Mutating a minibinder against a uracil DNA glycosylase superfamily protein

The target was a protein of the uracil DNA glycosylase superfamily from Gammaproteobacteria, or possibly one domain of it. The site combined a helical face with a neighbouring strand and loops, presenting hydrophobic side chains alongside charged ones.

Target sequence: MKTLPISAAGFGDTTAGIRVYIANRPPMAEYADLVTMQPLHSGETELINRACGNGWRKVFNVYAKLLFALDTKQFAFTQHAGSWQQYRDQYLLQAGSNTALMFSMPELQPAKGAVHIIAGRTHAKALLEAGLPAQLSWLNNEFAVDKHNRLLVCPYFDYRQLNNEKLAFLARLIGALDEAQ

Starting binder, 72 residues: SREREEREAELRRQIAEKVEEVRRIVREYGFDAEAFERHLEGIALWDSDEILMILRFYERQLREEIERRARQ

Computed backbone of the complex, before any changes:
């Protein structure tokens, strides 16, 4: 069992407005000692896909599709992309994207306005056991919310677990977080 | 305003109807009733339109499971 990093570690922007948390990093030497935020470069997601297999391709695809499901009146992530594939390849997790994929503990600061999404119930439970100060309300077996902390739990980023209907639901939940208490 | 109050009252009526419909489905098909009641507790502080959206999603997931069982 690997311990969670103390400081923020992941791909994308340090001050990302949407942050997705997963348990494992790509099993590549380049990322083994990653302890900071590292924006990806154009083409790097495809390198990860080739080196680590279809599971990582699904992560990047589902992430891009999620951003395309967001209400464009509320969120500007995809304003310059004509398709989720273009967004995935040219913007996702790169510098300036305002997106992040995190391998570390969420830092919950509601005043900062970031949306935190823990992908997978098992990872959410592990983070709670590790001291994540969240008060999750479970909507069903797969989704949970801590509205005050702008934190969501959803299925892992896999087409079978987070299908189009569930993806649309997740996008609706993200939009609802801006209607603060 | 009166329009906002009327909208809220209509949403609450639709929520009540949906809750009873889901309870009926849970009983009829043997789903976990305690889990649904915890679900209701978990969404109690959300806005009414959000509660209705979440309930409709919950119902659809149950109906998809019913269909999956029928195809088995």
């Amino acid at each position: 069992m690997k311990t969670l990093p103390i400081s923020a570690a992941g791909f994308g922007d340090t001050t990302a407005g949407i942050r997705v948390y997963i348990a494992n990093r790509p099993p590549m030497a380049e990322y083994a000692d990653l302890v900071t935020m590292q924006p990806l470069h154009s083409g790097e997601t495809e390198l990860i896909n080739r080196a680590c297999g279809n599971g990582w391709r699904k992560v990047f695809n589902v992430y891009a599709k999620l951003l395309f499901a967001l209400d464009t009146k509320q969120f500007a992530f995809t304003q310059h992309a004509g398709s989720w594939q273009q967004y995935r390849d040219q913007y996702l997790l790169q510098a300036g994207s305002n997106t992040a994929l995190m391998f570390s503990m969420p830092e919950l600061q509601p005043a900062k306005g970031a949306v935190h999404i823990i992908a997978g119930r098992t990872h959410a439970k592990a983070l709670l056991e590790a001291g994540l100060p969240a008060q999750l309300s479970w909507l069903n077996n797969e989704f949970a919310v801590d509205k005050h902390n702008r934190l969501l739990v959803c299925p892992y980023f896999d087409y079978r677990q987070l299908n189009n209907e569930k993806l649309a639901f997740l996008a609706r939940l993200i939009g609802a977080l801006d209607e603060a208490q | 305003s009166r329009e906002r109050e009327e909208r809220e009252a209509e949403l609450r009526r639709q929520i009540a109807e949906k809750v009873e419909e889901v309870r009926r489905i849970v009983r009829e098909y043997g789903f976990d009733a305690e889990a649904f009641e915890r679900h209701l507790e978990g969404i109690a502080l959300w806005d009414s339109d959000e509660i209705l959206m979440i309930l409709r999603f919950y119902e659809r997931q149950l109906r998809e499971e019913i269909e999956r069982r029928a195809r088995q």

All structures and binding outcomes here came from computation, and none from experiment.

The binder met the target through its second helix, its third helix and the loop between them. Each variant was made from the best design so far, called the parent, and compared with it.

The first mutation was Gln61 to Asn, in the binder's third helix, where the glutamine only grazed target Glu165 and Lys166. The variant was predicted to be a weaker binder than its parent and was set aside. It could not be placed reliably on the target, and such faint original contacts do not explain the loss.

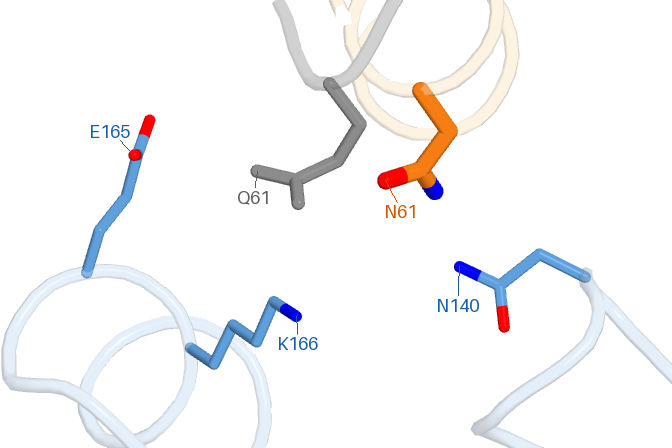
Binder Gln61 to Asn, with the old side chain in gray, the new one in orange, and target Asn140, Glu165 and Lys166 in blue. Here and below, any dashes link polar atoms that lie close in one sampled model; some don't hold up in repeat predictions, and the text doesn't count them.

One helical turn away, binder Phe57 to Tyr altered a ring that lay against target Phe143, Lys166 and Phe169. Predicted affinity went down, and the parent was kept. No dependable binding mode emerged, but the added hydroxyl may have been costly to bury among those rings and the hydrocarbon part of the lysine.

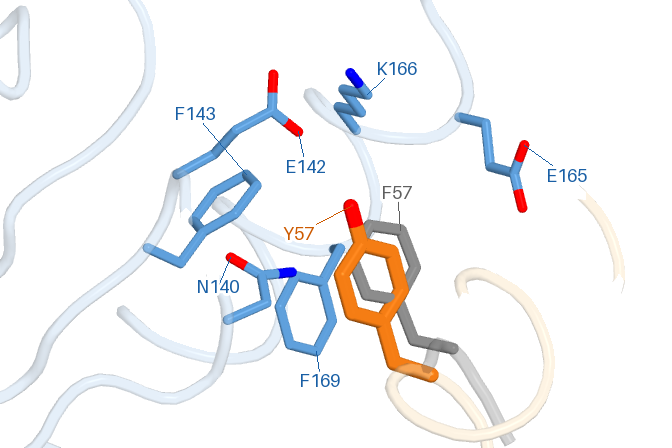
Binder Phe57 to Tyr, with target Asn140, Glu142, Phe143, Glu165, Lys166 and Phe169.

In the binder's loop, Trp46 to Phe replaced an indole that rested on target Val145, Lys147, Leu173 and Ala176. The predicted effect was stronger binding, and this variant became the parent. The phenylalanine kept those contacts except for Lys147, while binder His39 stopped packing against target Leu139. The contacts alone do not explain the gain, though a smaller, wholly nonpolar ring may have suited this largely aliphatic patch better.

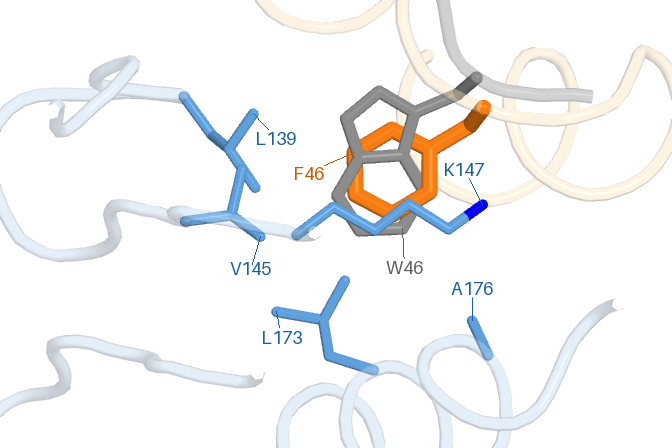
Binder Trp46 to Phe, with target Leu139, Val145, Lys147, Leu173 and Ala176.

Next came Ile54 to Phe in the binder's third helix, where the isoleucine touched target Phe169 and Leu173. The variant lost a great deal of predicted affinity and was dropped. The model gave no trustworthy placement, so one can only suggest that this parent's interface did not accommodate the larger ring.

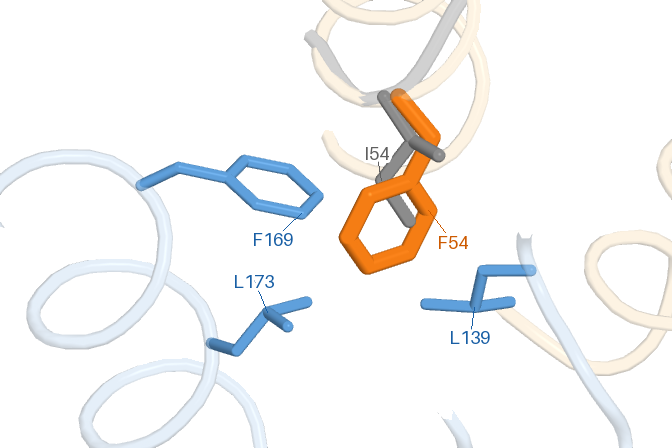
Binder Ile54 to Phe, laid onto the earlier design's pose, with target Leu139, Phe169 and Leu173.

Binder Phe57 to Val and Gln61 to Tyr were made together. In the parent, the phenylalanine lay against target Phe143, Glu165, Lys166 and Phe169, and the glutamine now hydrogen-bonded to Glu165. Following these mutations, the complex showed severely impaired binding in the prediction, and neither was kept. The binder's position was uncertain. Valine cannot cover the surface that a phenyl ring does, and tyrosine may have disrupted the hydrogen bond, but their effects cannot be separated.

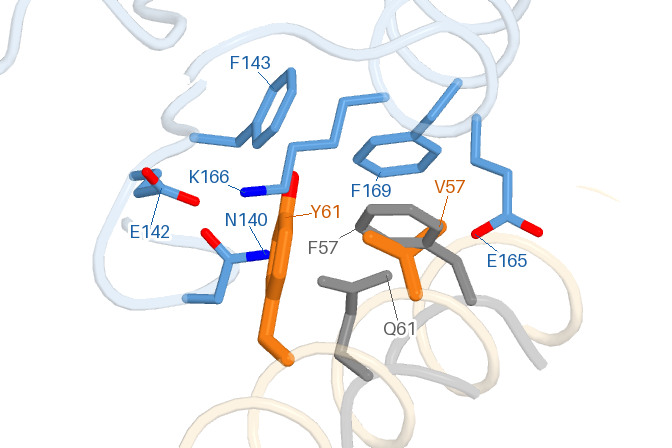
Binder Phe57 to Val and Gln61 to Tyr, with target Asn140, Glu142, Phe143, Glu165, Lys166 and Phe169.

Back in the binder's loop, Phe46 to Tyr added a hydroxyl to the ring touching target Val145, Leu173 and Ala176. This variant was predicted to be a far weaker binder, so phenylalanine stayed. There was no reliable complex to inspect. Since phenylalanine had also outdone tryptophan, the patch probably favored a compact ring with no polar group.

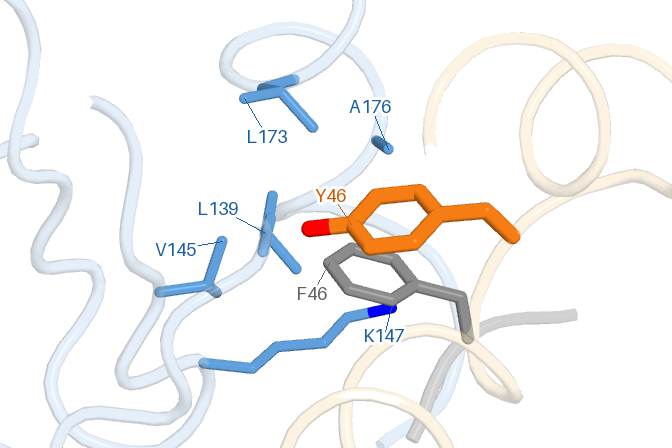
Binder Phe46 to Tyr, with target Leu139, Val145, Lys147, Leu173 and Ala176.

Arg60 to Gln, in the binder's third helix, changed a residue that formed a salt bridge with target Glu165. Computed affinity fell, and the parent stood. The glutamine still touched Glu165 and hydrogen-bonded to it. Losing the charge is one possible cause, but the cost of holding a flexible, neutral amide against the glutamate is another, and the contacts do not decide between them.

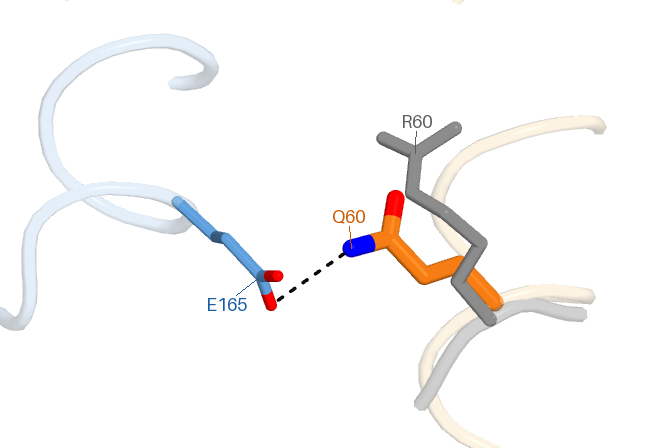
Binder Arg60 to Gln, with target Glu165.

Near the start of the same helix, the binder received Glu50 to Thr. The glutamate made a salt bridge with target Lys147 and touched Ala176, while also lying near the negative charge of target Glu179. The expected effect was that binding became stronger, and the mutation was carried forward. The threonine hydrogen-bonded to Glu179, and binder Asp47 gained both packing and a backbone hydrogen bond with that same residue. Exchanging repulsion for hydrogen bonds apparently outweighed the lost salt bridge.

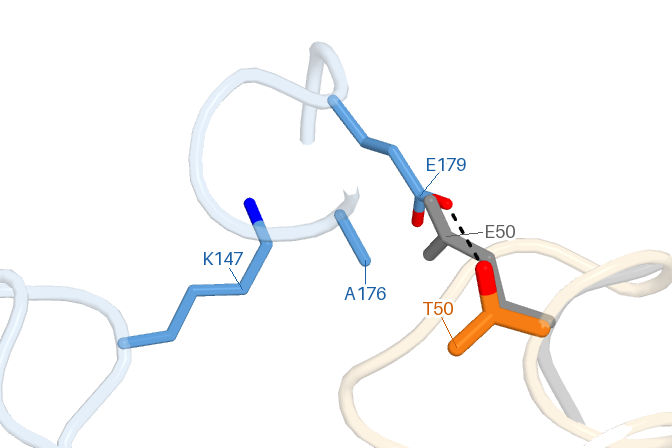
Binder Glu50 to Thr, with target Lys147, Ala176 and Glu179.

In the binder's second helix, Gly42 to Ala added a methyl group where the glycine scarcely reached target Ser137. The variant gained predicted affinity and became the parent. The alanine only brushed target Ser137, Trp138 and Leu139, so new contacts explain little. Alanine favors helices much more than glycine does, and it may have steadied this part of the binder.

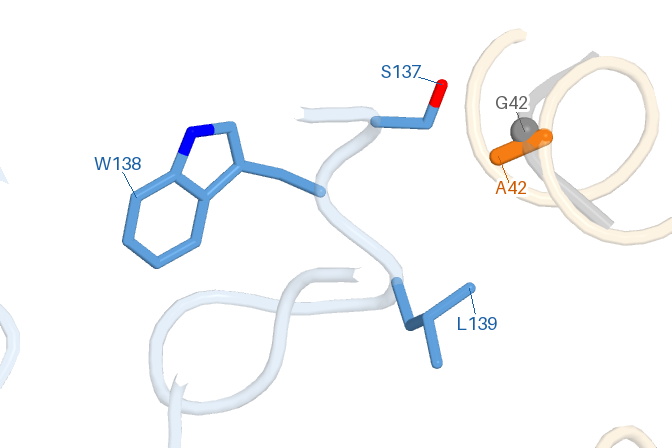
Binder Gly42 to Ala, with target Ser137, Trp138 and Leu139.

The next variant combined Asp47 to Ser in the binder's loop with Ile54 to Phe in its third helix. The aspartate touched target Glu179 and made a backbone hydrogen bond to it, bringing like charges together, while the isoleucine sat against target Phe169 and Leu173. With both mutations, the modelled complex showed improved binding, and both were carried forward.

Binder Ser47 kept the backbone bond and added another hydrogen bond to Glu179, without the repulsion. Binder Phe54 lay between target Leu139 and Phe169. Nearby, binder His39 exchanged its hydrogen bond to the backbone of target Leu139 for packing against Leu139 and Asn140, and binder Ile43 also reached that leucine. Ile54 to Phe had fared very badly alone in an earlier parent, so context evidently mattered. The serine or the intervening mutations may have let the ring settle differently, but neither member of the pair can be given the credit.

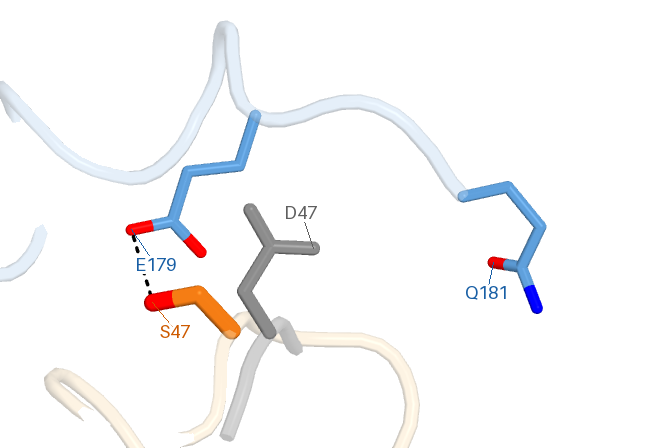
Binder Asp47 to Ser, with target Glu179 and Gln181.

Binder Phe54 to Leu was then paired with Phe57 to Tyr. The first ring touched target Leu139 and Phe169, and the second touched target Phe143, Glu165, Lys166 and Phe169. The variant was computed to be a much weaker binder than its parent and was discarded. Both new side chains retained only Phe169. The binder's second helix also lost contacts, with His39, Ala42 and Ile43 parting from target Asn140, Ser137 and Leu139, respectively. Packing seems to have loosened broadly. Tyrosine had already been unfavorable alone, while the leucine's share remained unknown.

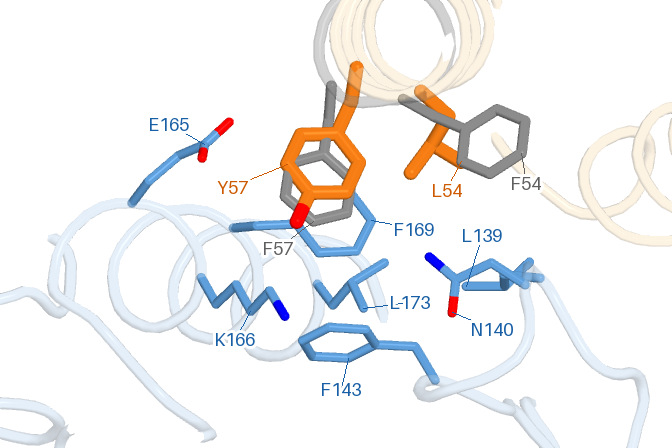
Binder Phe54 to Leu and Phe57 to Tyr, with target Leu139, Asn140, Phe143, Glu165, Lys166, Phe169 and Leu173.

Binder Arg60 to Ala shortened the side chain that lay against target Glu165 and formed a salt bridge with it. Predicted affinity was about level, and the parent was retained. The alanine hardly reached the glutamate, suggesting that the salt bridge was dispensable in this parent. Lost charge alone is therefore a doubtful explanation for the earlier glutamine result.

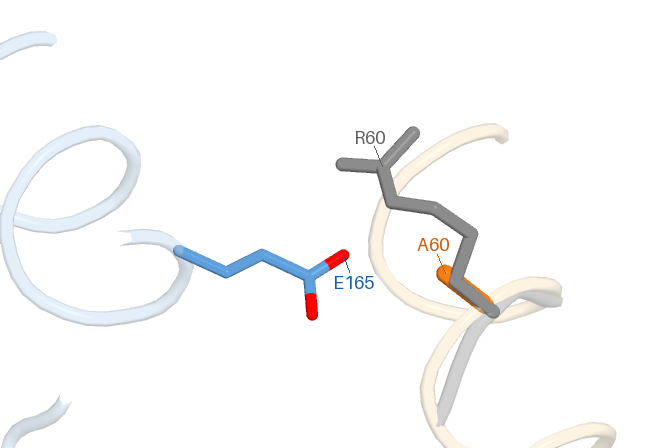
Binder Arg60 to Ala, with target Glu165.

Another pair in the binder's third helix was Phe57 to Met and Glu64 to Gln. The ring contacted target Phe143, Glu165, Lys166 and Phe169, and the binder's glutamate sat near the like charge of Glu165. The predicted effect was far weaker binding, and neither mutation was kept. Methionine reached the same partners as the ring, while the glutamine made no consistent contact. Binder Thr50 and Gln61 lost their hydrogen bonds to target Glu179 and Glu165, respectively, and packing shifted around binder Phe46, Thr50 and Met53. A flexible chain may have positioned the helix less well than a rigid ring, although the glutamine could also have contributed.

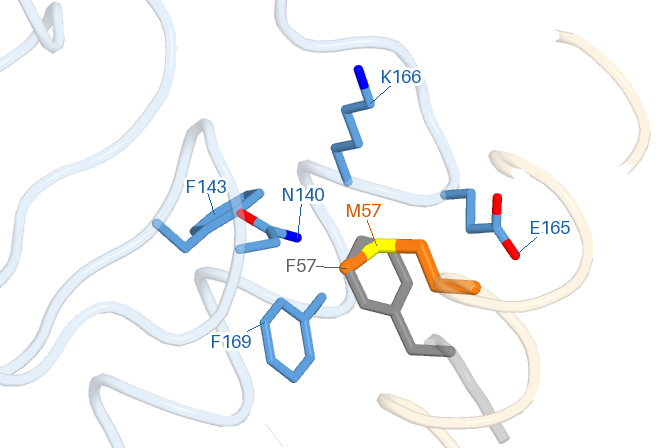
Binder Phe57 to Met, with target Asn140, Phe143, Glu165, Lys166 and Phe169.

In the binder's second helix, Ala42 to Tyr enlarged a residue that by now rested on target Ser137. The variant lost affinity in the prediction, so alanine stayed. The tyrosine touched the same serine, and binder His39 regained its hydrogen bond to the backbone of target Leu139. These contacts do not explain the loss, but tyrosine, like glycine, is a poorer helix former than alanine.

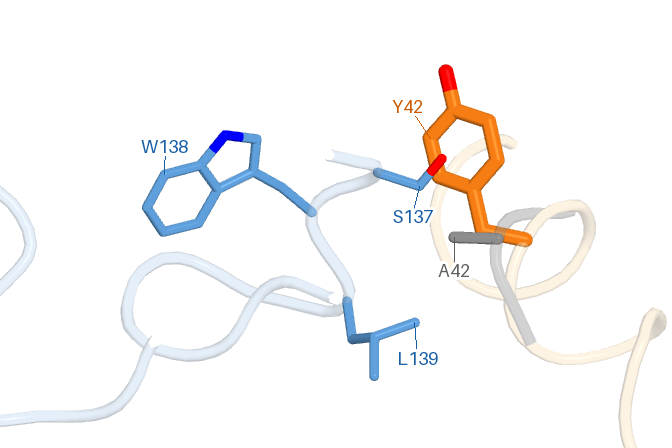
Binder Ala42 to Tyr, with target Ser137, Trp138 and Leu139.

A turn earlier in that helix, binder Arg38 to Val replaced a residue in only glancing contact with target Trp138. After the mutation, the complex showed essentially unchanged predicted binding, and the parent was kept. The valine was similarly peripheral, which probably explains the indifference.

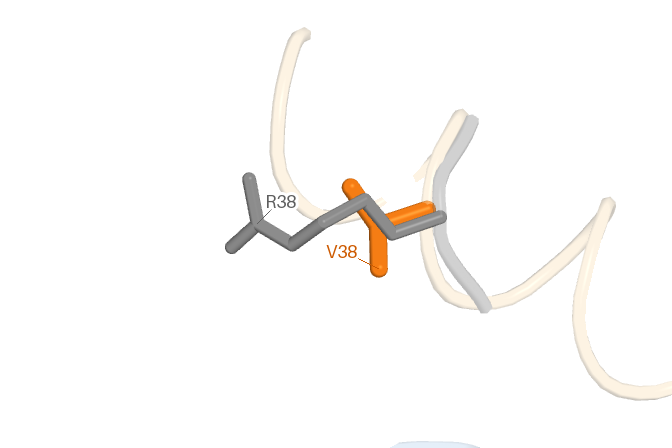
Binder Arg38 to Val, with no target residue close enough to be drawn.

The best design overall carried Gly42 to Ala, Trp46 to Phe, Asp47 to Ser, Glu50 to Thr and Ile54 to Phe. It was predicted to bind far better than the starting design, and its interface was modelled with confidence.

Final binder: SREREEREAELRRQIAEKVEEVRRIVREYGFDAEAFERHLEAIALFSSDTILMFLRFYERQLREEIERRARQ

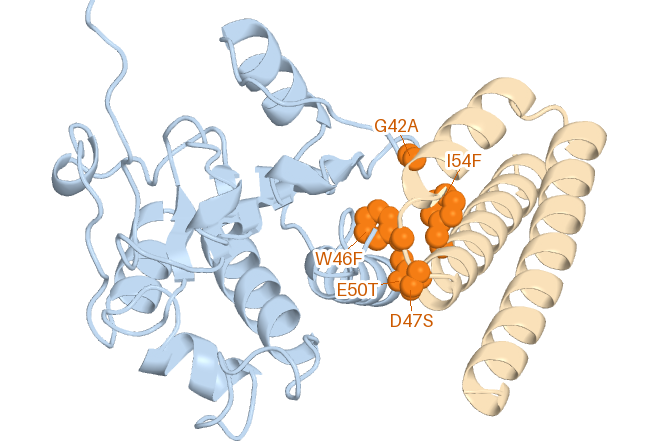
The whole final complex, with the target in pale blue, the binder in pale orange, and side chains that differ from the start as orange spheres.

For this target, the predictions favored an interface built on phenyl rings: binder Phe46 against target Val145, Lys147 and Ala176, binder Phe57 against target Phe143, Glu165, Lys166 and Phe169, and binder Phe54 between target Leu139 and Phe169. The last succeeded only in the company of other mutations. Near target Glu179, they favored small, neutral hydrogen-bond donors at binder positions 47 and 50. Along the target loop from Ser137 to Asn140, they favored alanine at binder position 42, with binder His39 and Ile43 packing alongside. Facing target Glu165, binder Gln61 was best left alone, whereas position 60 accepted arginine or alanine.

The predictions argued against acidic side chains facing target Glu179, and against tyrosine at binder positions 42, 46 and 57, asparagine at 61 and glutamine at 60. Every variant that replaced binder Phe57, alone or in a pair, was predicted to bind less well.